The binder covers a patch of a Streptomyces helix-turn-helix transcriptional regulator where nonpolar side chains on neighboring helices are bordered by charged residues and a polar loop. All structures and binding effects here are computed, not measured.

Target sequence: MDGDDRRRRFGGYLAGLRQGTGLSQRQLAARLCTVSGTHSVTRNEVSRWERGERVPESWLPFLARALGVGPADMEQAAAYARGDQRSRPSSTRRRPGGSPDYREPATGRAL

Starting minibinder, 94 residues: MDEKKLKELKDIMKALKKLAKGSDDDDKMKLNMIVAYLKMYIEEALKSDGDKDEAKVYKKYLKKAIKEFFKDPNVFEDDEEYKKVFKKLLKALD

A model of the two together, with the target as the first chain:
């Protein structure tokens, strides 16, 4: 998985959280400005993050607050997007019942 | 968090807000974000059911934002007041 794919996955995670709260991109941008005490976030910037154009590094604690997730969970999701860590144990593809690779039933190897 | 530490952090937050008011737009934005991180740290640390891991995330962002501020050569040239307040904050976070 390359960096563009990881950033797009993180952008989708943000968009899913936002949609789950019922906020528009404009409303999220306004809430981020309120929580941070700045006027620096526009709807366009939120859209760019959700499309995976970059990880919004300094905004992550504010995103967690605005979207109702723990800041540690947000940080873990961002770490996967950067390729820094495999520190996201419960949300990774590798554990969900082994669904991605299932070779045993049909391939008929000795096993 | 004890009452002495809480008062110290609140006094530092007040000092940061004063610095932000007197700063250009770029520094004001950075200082306001630092104030917001500090507020979230204090709030989490004061909760009776507060999560220490979440407070550690806010502390991490505080330290990173201060470090980024010190990297700006314009800040160092003009600003013993910023250095004093940030050193006090860093010490209080340890």
């Amino acid at each position: 998985m390359d960096g563009d794919d990881r950033r797009r996955r993180f952008g989708g995670y943000l968009a899913g959280l936002r949609q789950g709260t019922g906020l528009s991109q404009r409303q999220l941008a306004a809430r981020l400005c309120t929580v941070s005490g700045t006027h620096s976030v526009t709807r366009n910037e939120v859209s760019r993050w959700e499309r995976g154009e970059r990880v919004p590094e300094s905004w992550l604690p504010f995103l967690a607050r605005a979207l109702g997730v723990g800041p540690a969970d947000m940080e873990q999701a961002a770490a996967y997007a950067r390729g820094d860590q495999r520190s996201r144990p419960s949300s990774t593809r590798r554990r969900p019942g082994g669904s991605p690779d299932y070779r045993e039933p049909a391939t008929g190897r000795a096993l | 968090m004890d009452e002495k530490k809480l008062k110290e952090l609140k006094d530092i937050m007040k000092a940061l807000k004063k610095l932000a008011k007197g700063s250009d737009d770029d520094d004001k934005m950075k200082l306001n974000m630092i104030v917001a991180y500090l507020k979230m740290y204090i709030e989490e640390a004061l909760k009776s059911d507060g999560d220490k891991d979440e407070a550690k995330v806010y502390k991490k962002y505080l330290k990173k934002a201060i470090k980024e501020f010190f990297k700006d050569p314009n800040v160092f040239e003009d600003d013993e007041e910023y250095k004093k307040v940030f050193k006090k904050l860093l010490k209080a976070l340890d």

Binder helix 2 lays Met33, Ala36, Tyr37 and Met40 around target Phe62, while helix 3 covers target Pro61 and Pro71. Binder Glu43 and Lys60 form salt bridges with target Arg65 and Glu75, respectively. Mutations always refer to the binder.

## Trial 1

A36M, Y37G, E54D and V57S on this target: probably a large impairment. No reliable complex emerges. Stripping Tyr37 from target Pro61 and Phe62 and making Val57 polar beside target Pro71 may cost hydrophobic burial, but the effects cannot be separated. The starting design remains the current lead.

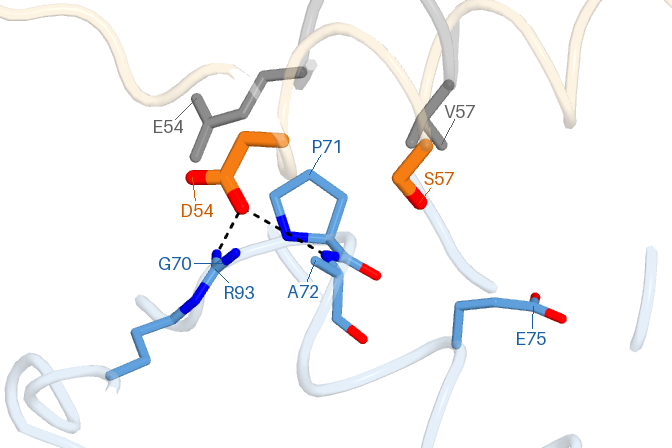
V57S and E54D near target Pro71 and Ala72, with old side chains gray, new ones orange and target residues blue. Here and below, any dashes link polar atoms that lie close in one sampled model; some don't hold up in repeat predictions, and the text doesn't count them.

## Trial 2

Computed against the current lead, E54N with K60R is positive for binding. Binder Asn54 rests on target Pro71 as glutamate did, and its shorter, neutral side chain adds a hydrogen bond to the target's Ala72 backbone, a plausible source of the gain. Arg60 preserves the salt bridge to target Glu75. Both mutations carry forward.

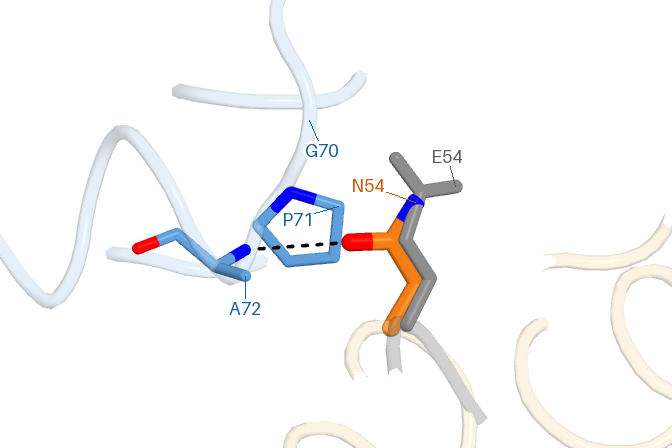
E54N beside target Gly70, Pro71 and Ala72.

## Trial 3

E43L with D94G yields a much looser predicted binder. Leucine only grazes target Arg65, where glutamate made a salt bridge, and binder Asn54 loses its backbone hydrogen bond. Binder position 94 has no lasting contact either way, so the lost polar interactions seem the likelier cause. Neither mutation is kept.

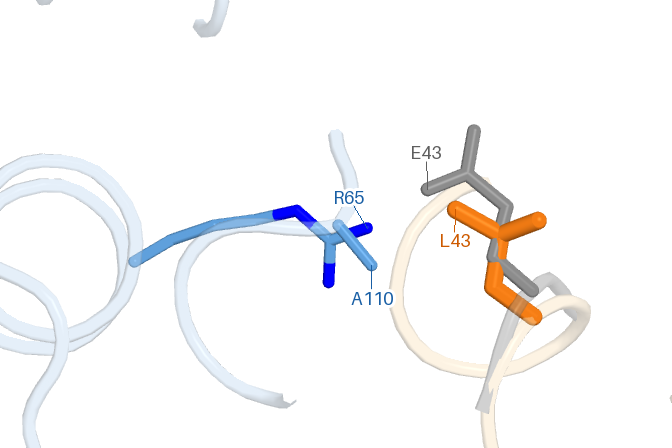
E43L near target Arg65 and Ala110, with the old binder laid onto the new pose.

## Trial 4

Applied together, A36G, E43G and N54Q strongly disfavor modelled binding and are dropped. Gly36 lacks the methyl group that sat against target Ser36 and Phe62, Gly43 abandons target Arg65, and Gln54 misses the hydrogen bond to target Ala72. Two glycines may also destabilize helix 2.

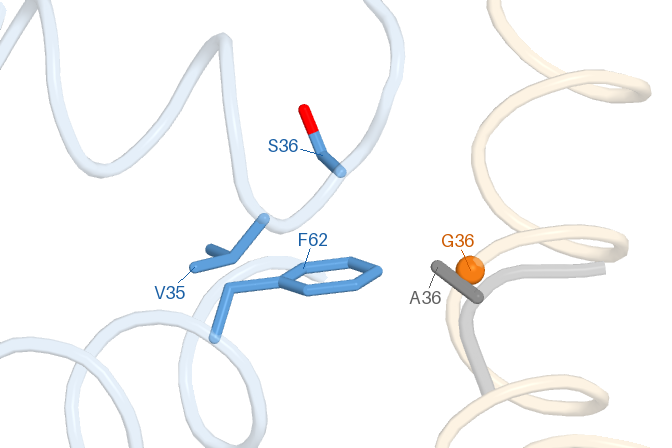
A36G beside target Val35, Ser36 and Phe62.

## Trial 5

A36S, Y58A and Y61L: probably a severe impairment. The binder cannot be placed with confidence. Both tyrosines leaned on target Pro61, and Tyr61 hydrogen-bonded to target Glu75, so smaller side chains may undercut helix 3. Serine also brings polarity toward target Phe62. The current lead stands.

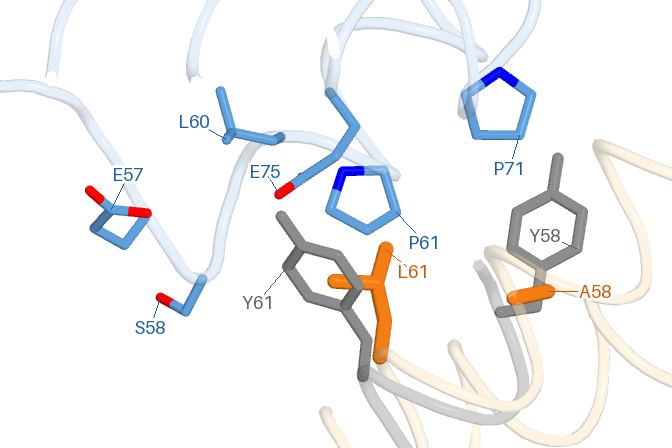
Y61L and Y58A laid onto the earlier pose, near target Pro61, Pro71 and Glu75.

## Trial 6

For M29Q, A36P, N54Y and Y58L, the computed outcome is strongly negative. No dependable binding mode appears, and the set is discarded. Proline lacks a backbone NH and may distort helix 2 over target Phe62, while tyrosine may not fit where Asn54 met target Pro71 and Ala72.

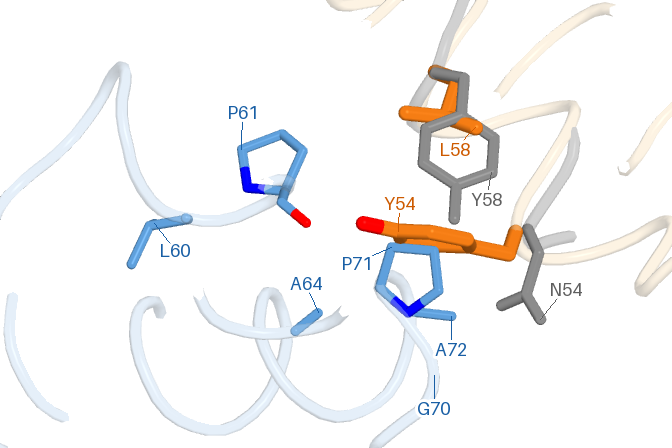
N54Y and Y58L laid onto the earlier pose, near target Pro61, Pro71 and Ala72.

## Trial 7

M29Q, R60K and V75H yield a tighter predicted binder. Where Met29 touched target Thr38, Gln29 also reaches target His39, hydrogen-bonding to its backbone and to neighboring Ser40. An amide plausibly suits this polar loop. Restored Lys60 still pairs with target Glu75, and binder His75 stays off the interface. All three enter the current lead.

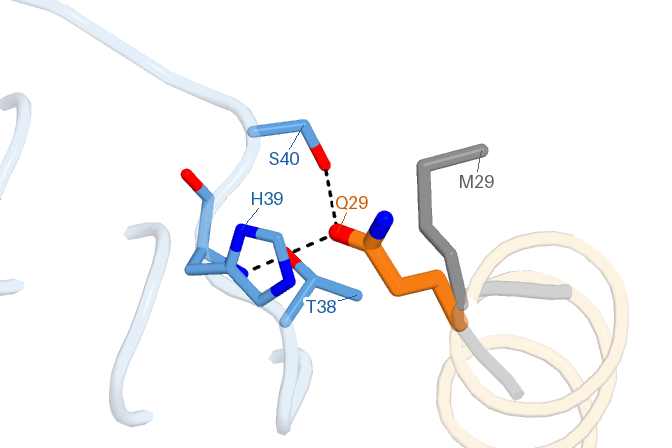
M29Q beside target Thr38, His39 and Ser40.

## Trial 8

Applied to the current lead, A36F, Y37S and Y58E sharply disfavor predicted binding and are rejected. With no credible complex, explanations are tentative: phenylalanine may crowd alanine's spot against target Phe62, while serine and glutamate replace rings that covered target Pro61 with polar groups.

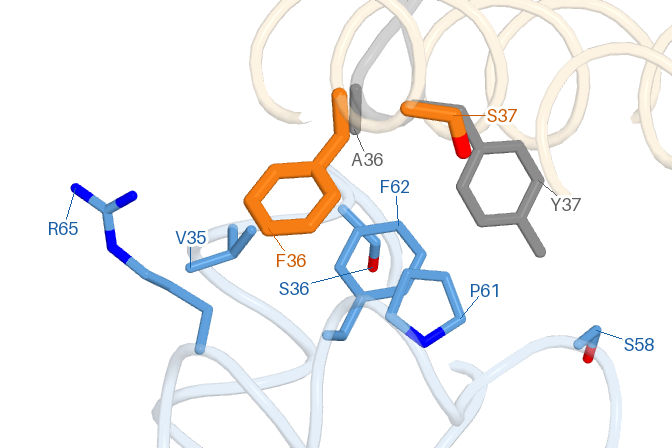
A36F and Y37S near target Ser36, Pro61 and Phe62.

## Trial 9

G22K, Y37L, D53A and Y58L: a probable improvement. Leu37 gives up a hydrogen bond to the target's Ser58 backbone but still covers its Pro61 and Phe62. Leu58 leaves target Pro61 and keeps target Pro71, suggesting that aliphatic packing suffices at both positions. Binder Tyr61 gains a hydrogen bond to target Arg82, while binder positions 22 and 53 make little or no contact. No mutation can be credited alone, and all four carry forward.

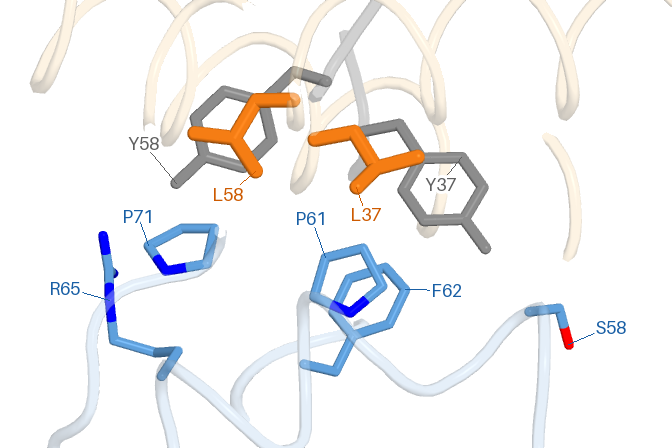
Y37L and Y58L near target Ser58, Pro61, Phe62 and Pro71.

## Trial 10

Computed against the current lead, L6V, N74K and E81G are flat for binding. None of these positions steadily touches the target before or after, which fits the result. They are not retained.

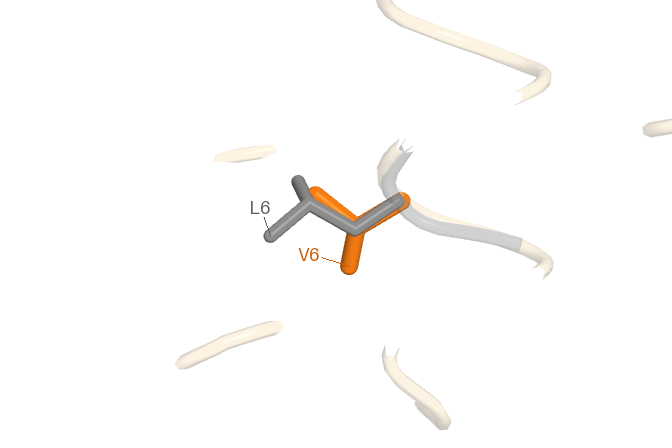
L6V, with no target residue close enough to draw.

## Trial 11

Q29V, E43L and K47R yield a binder predicted to roughly match the current lead, which stays. Valine cannot make glutamine's hydrogen bonds to target His39, and the salt bridge to target Arg65 goes. However, Leu43 now meets Pro105 and Leu111 in the target's tail, and Arg47 hydrogen-bonds to the target's Arg103 backbone. These contacts may offset the losses, unlike in trial 3.

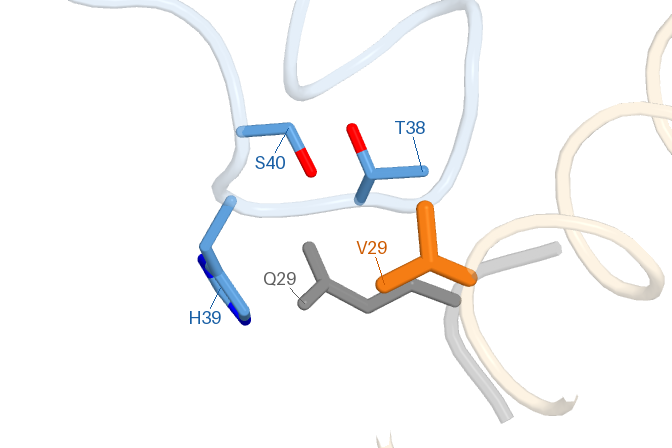
Q29V beside target Thr38, His39 and Ser40.

## Trial 12

Together, D25E, Q29N and L37I are about binding-neutral in the model and are not adopted. Binder positions 25 and 29 both let go of target His39, while Ile37 keeps leucine's contacts. A new salt bridge from binder Lys64 to target Glu57 may compensate.

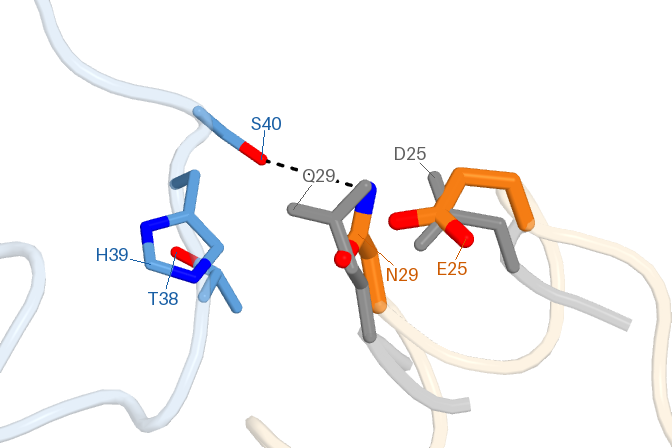
Q29N and D25E near target Thr38, His39 and Ser40.

## Trial 13

A36P, L37F and D51G: probably a major impairment. Pro36 and Phe37 still contact target Phe62, and binder position 51 remains off the interface, but binder Asp25 and Gln29 lose contacts with target His39. Proline strain or the bulkier ring may shift helix 2. The current lead is unchanged.

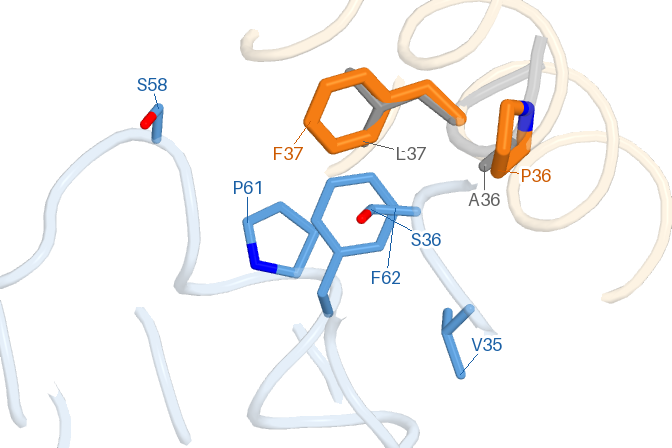
A36P and L37F near target Val35, Ser36, Pro61 and Phe62.

## Trial 14

Q29N, M40E, N54K and Y61W compute as strongly negative for binding and are set aside. The complex is too uncertain to interpret. Glutamate may put a charge where Met40 covered target Phe62, and tryptophan lacks the hydroxyl of Tyr61, which hydrogen-bonded to target Glu75 and Arg82.

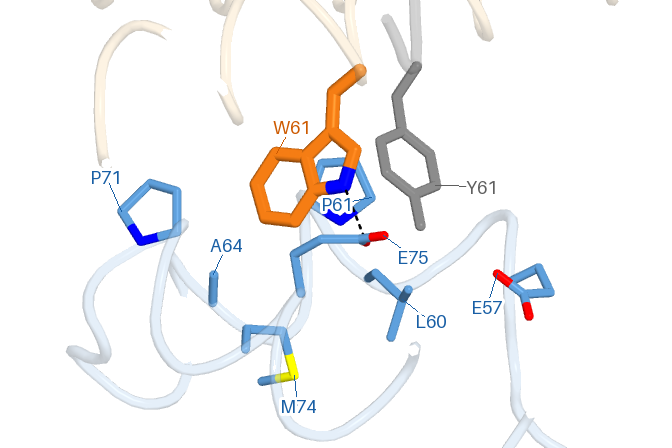
Y61W near target Leu60, Pro61 and Glu75.

## Trial 15

Q29T, K47E, N54D and V57G yield a far looser modelled binder and are not kept. Thr29 falls short of target His39, and Asp54 loses the hydrogen bond to target Ala72. Gly57 forfeits valine's packing on target Pro71, Ala72 and Glu75, and binder Lys60 loses its salt bridge. Both helices likely lose grip.

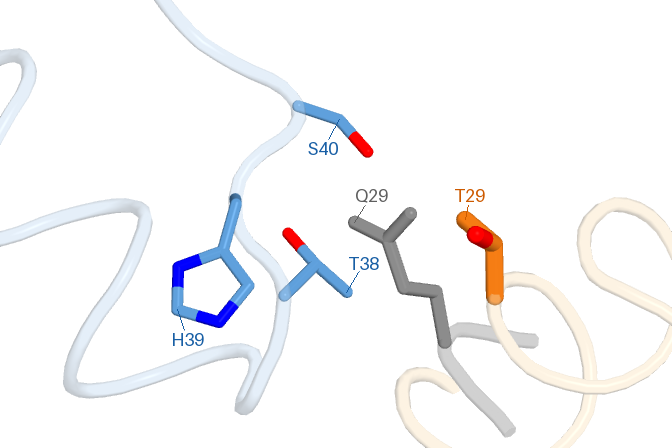
Q29T beside target Thr38, His39 and Ser40.

## Trial 16

Applied to the current lead, N32F, A53R and K64Q are expected to be about binding-neutral. Arg53 gains a salt bridge to target Asp73, but Phe32 loses asparagine's hydrogen bond to the target's Gly37 backbone, and the hydrogen bonds to target His39 disappear. Gains and losses may cancel, and the current lead stays.

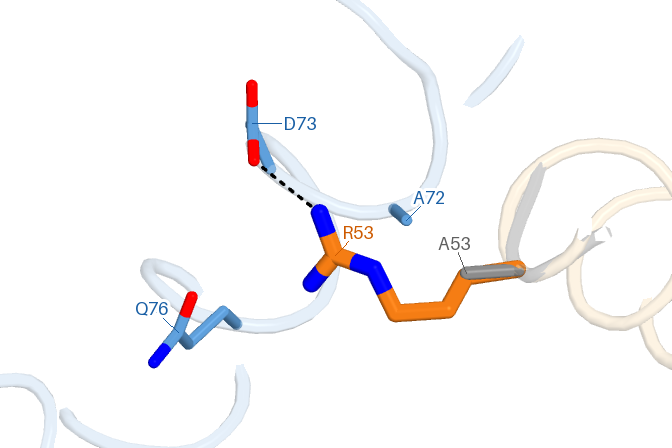
A53R near target Ala72, Asp73 and Gln76.

## What the target wants

The best design comes from trial 9 and is predicted to bind far better than the start. It carries G22K, M29Q, Y37L, D53A, E54N, Y58L and V75H.

Final sequence: MDEKKLKELKDIMKALKKLAKKSDDDDKQKLNMIVALLKMYIEEALKSDGDKANAKVLKKYLKKAIKEFFKDPNHFEDDEEYKKVFKKLLKALD

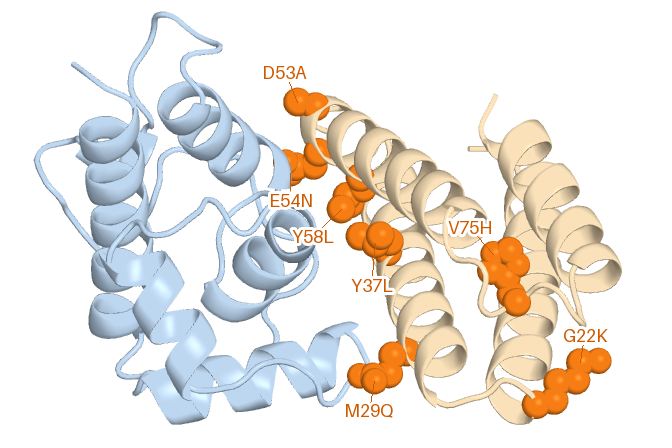
The final complex, with the target pale blue, the binder pale orange and side chains that differ from the start as orange spheres.

The predictions favor a nonpolar center, with binder Met33, Ala36, Leu37 and Met40 around target Phe62, and binder Val57 and Leu58 on target Pro71. Binder positions 37 and 58 appear to need hydrophobic bulk but not an aromatic ring. Alanine is the safest choice at binder position 36: every variant replacing it fares far worse, although always alongside other mutations.

At the rim, they favor polar partners: Gln29 and Asn32 for the target's Gly37 to His39 loop, Asn54 for its Ala72 backbone, lysine or arginine at 60 for its Glu75, Tyr61 for its Glu75 and Arg82, and Glu43 for its Arg65. The loop contacts and the Glu43 salt bridge seem tradable when new contacts replace them. The predictions argue against glycine or proline in the contacting helices, and against small or charged replacements for the central hydrophobic side chains.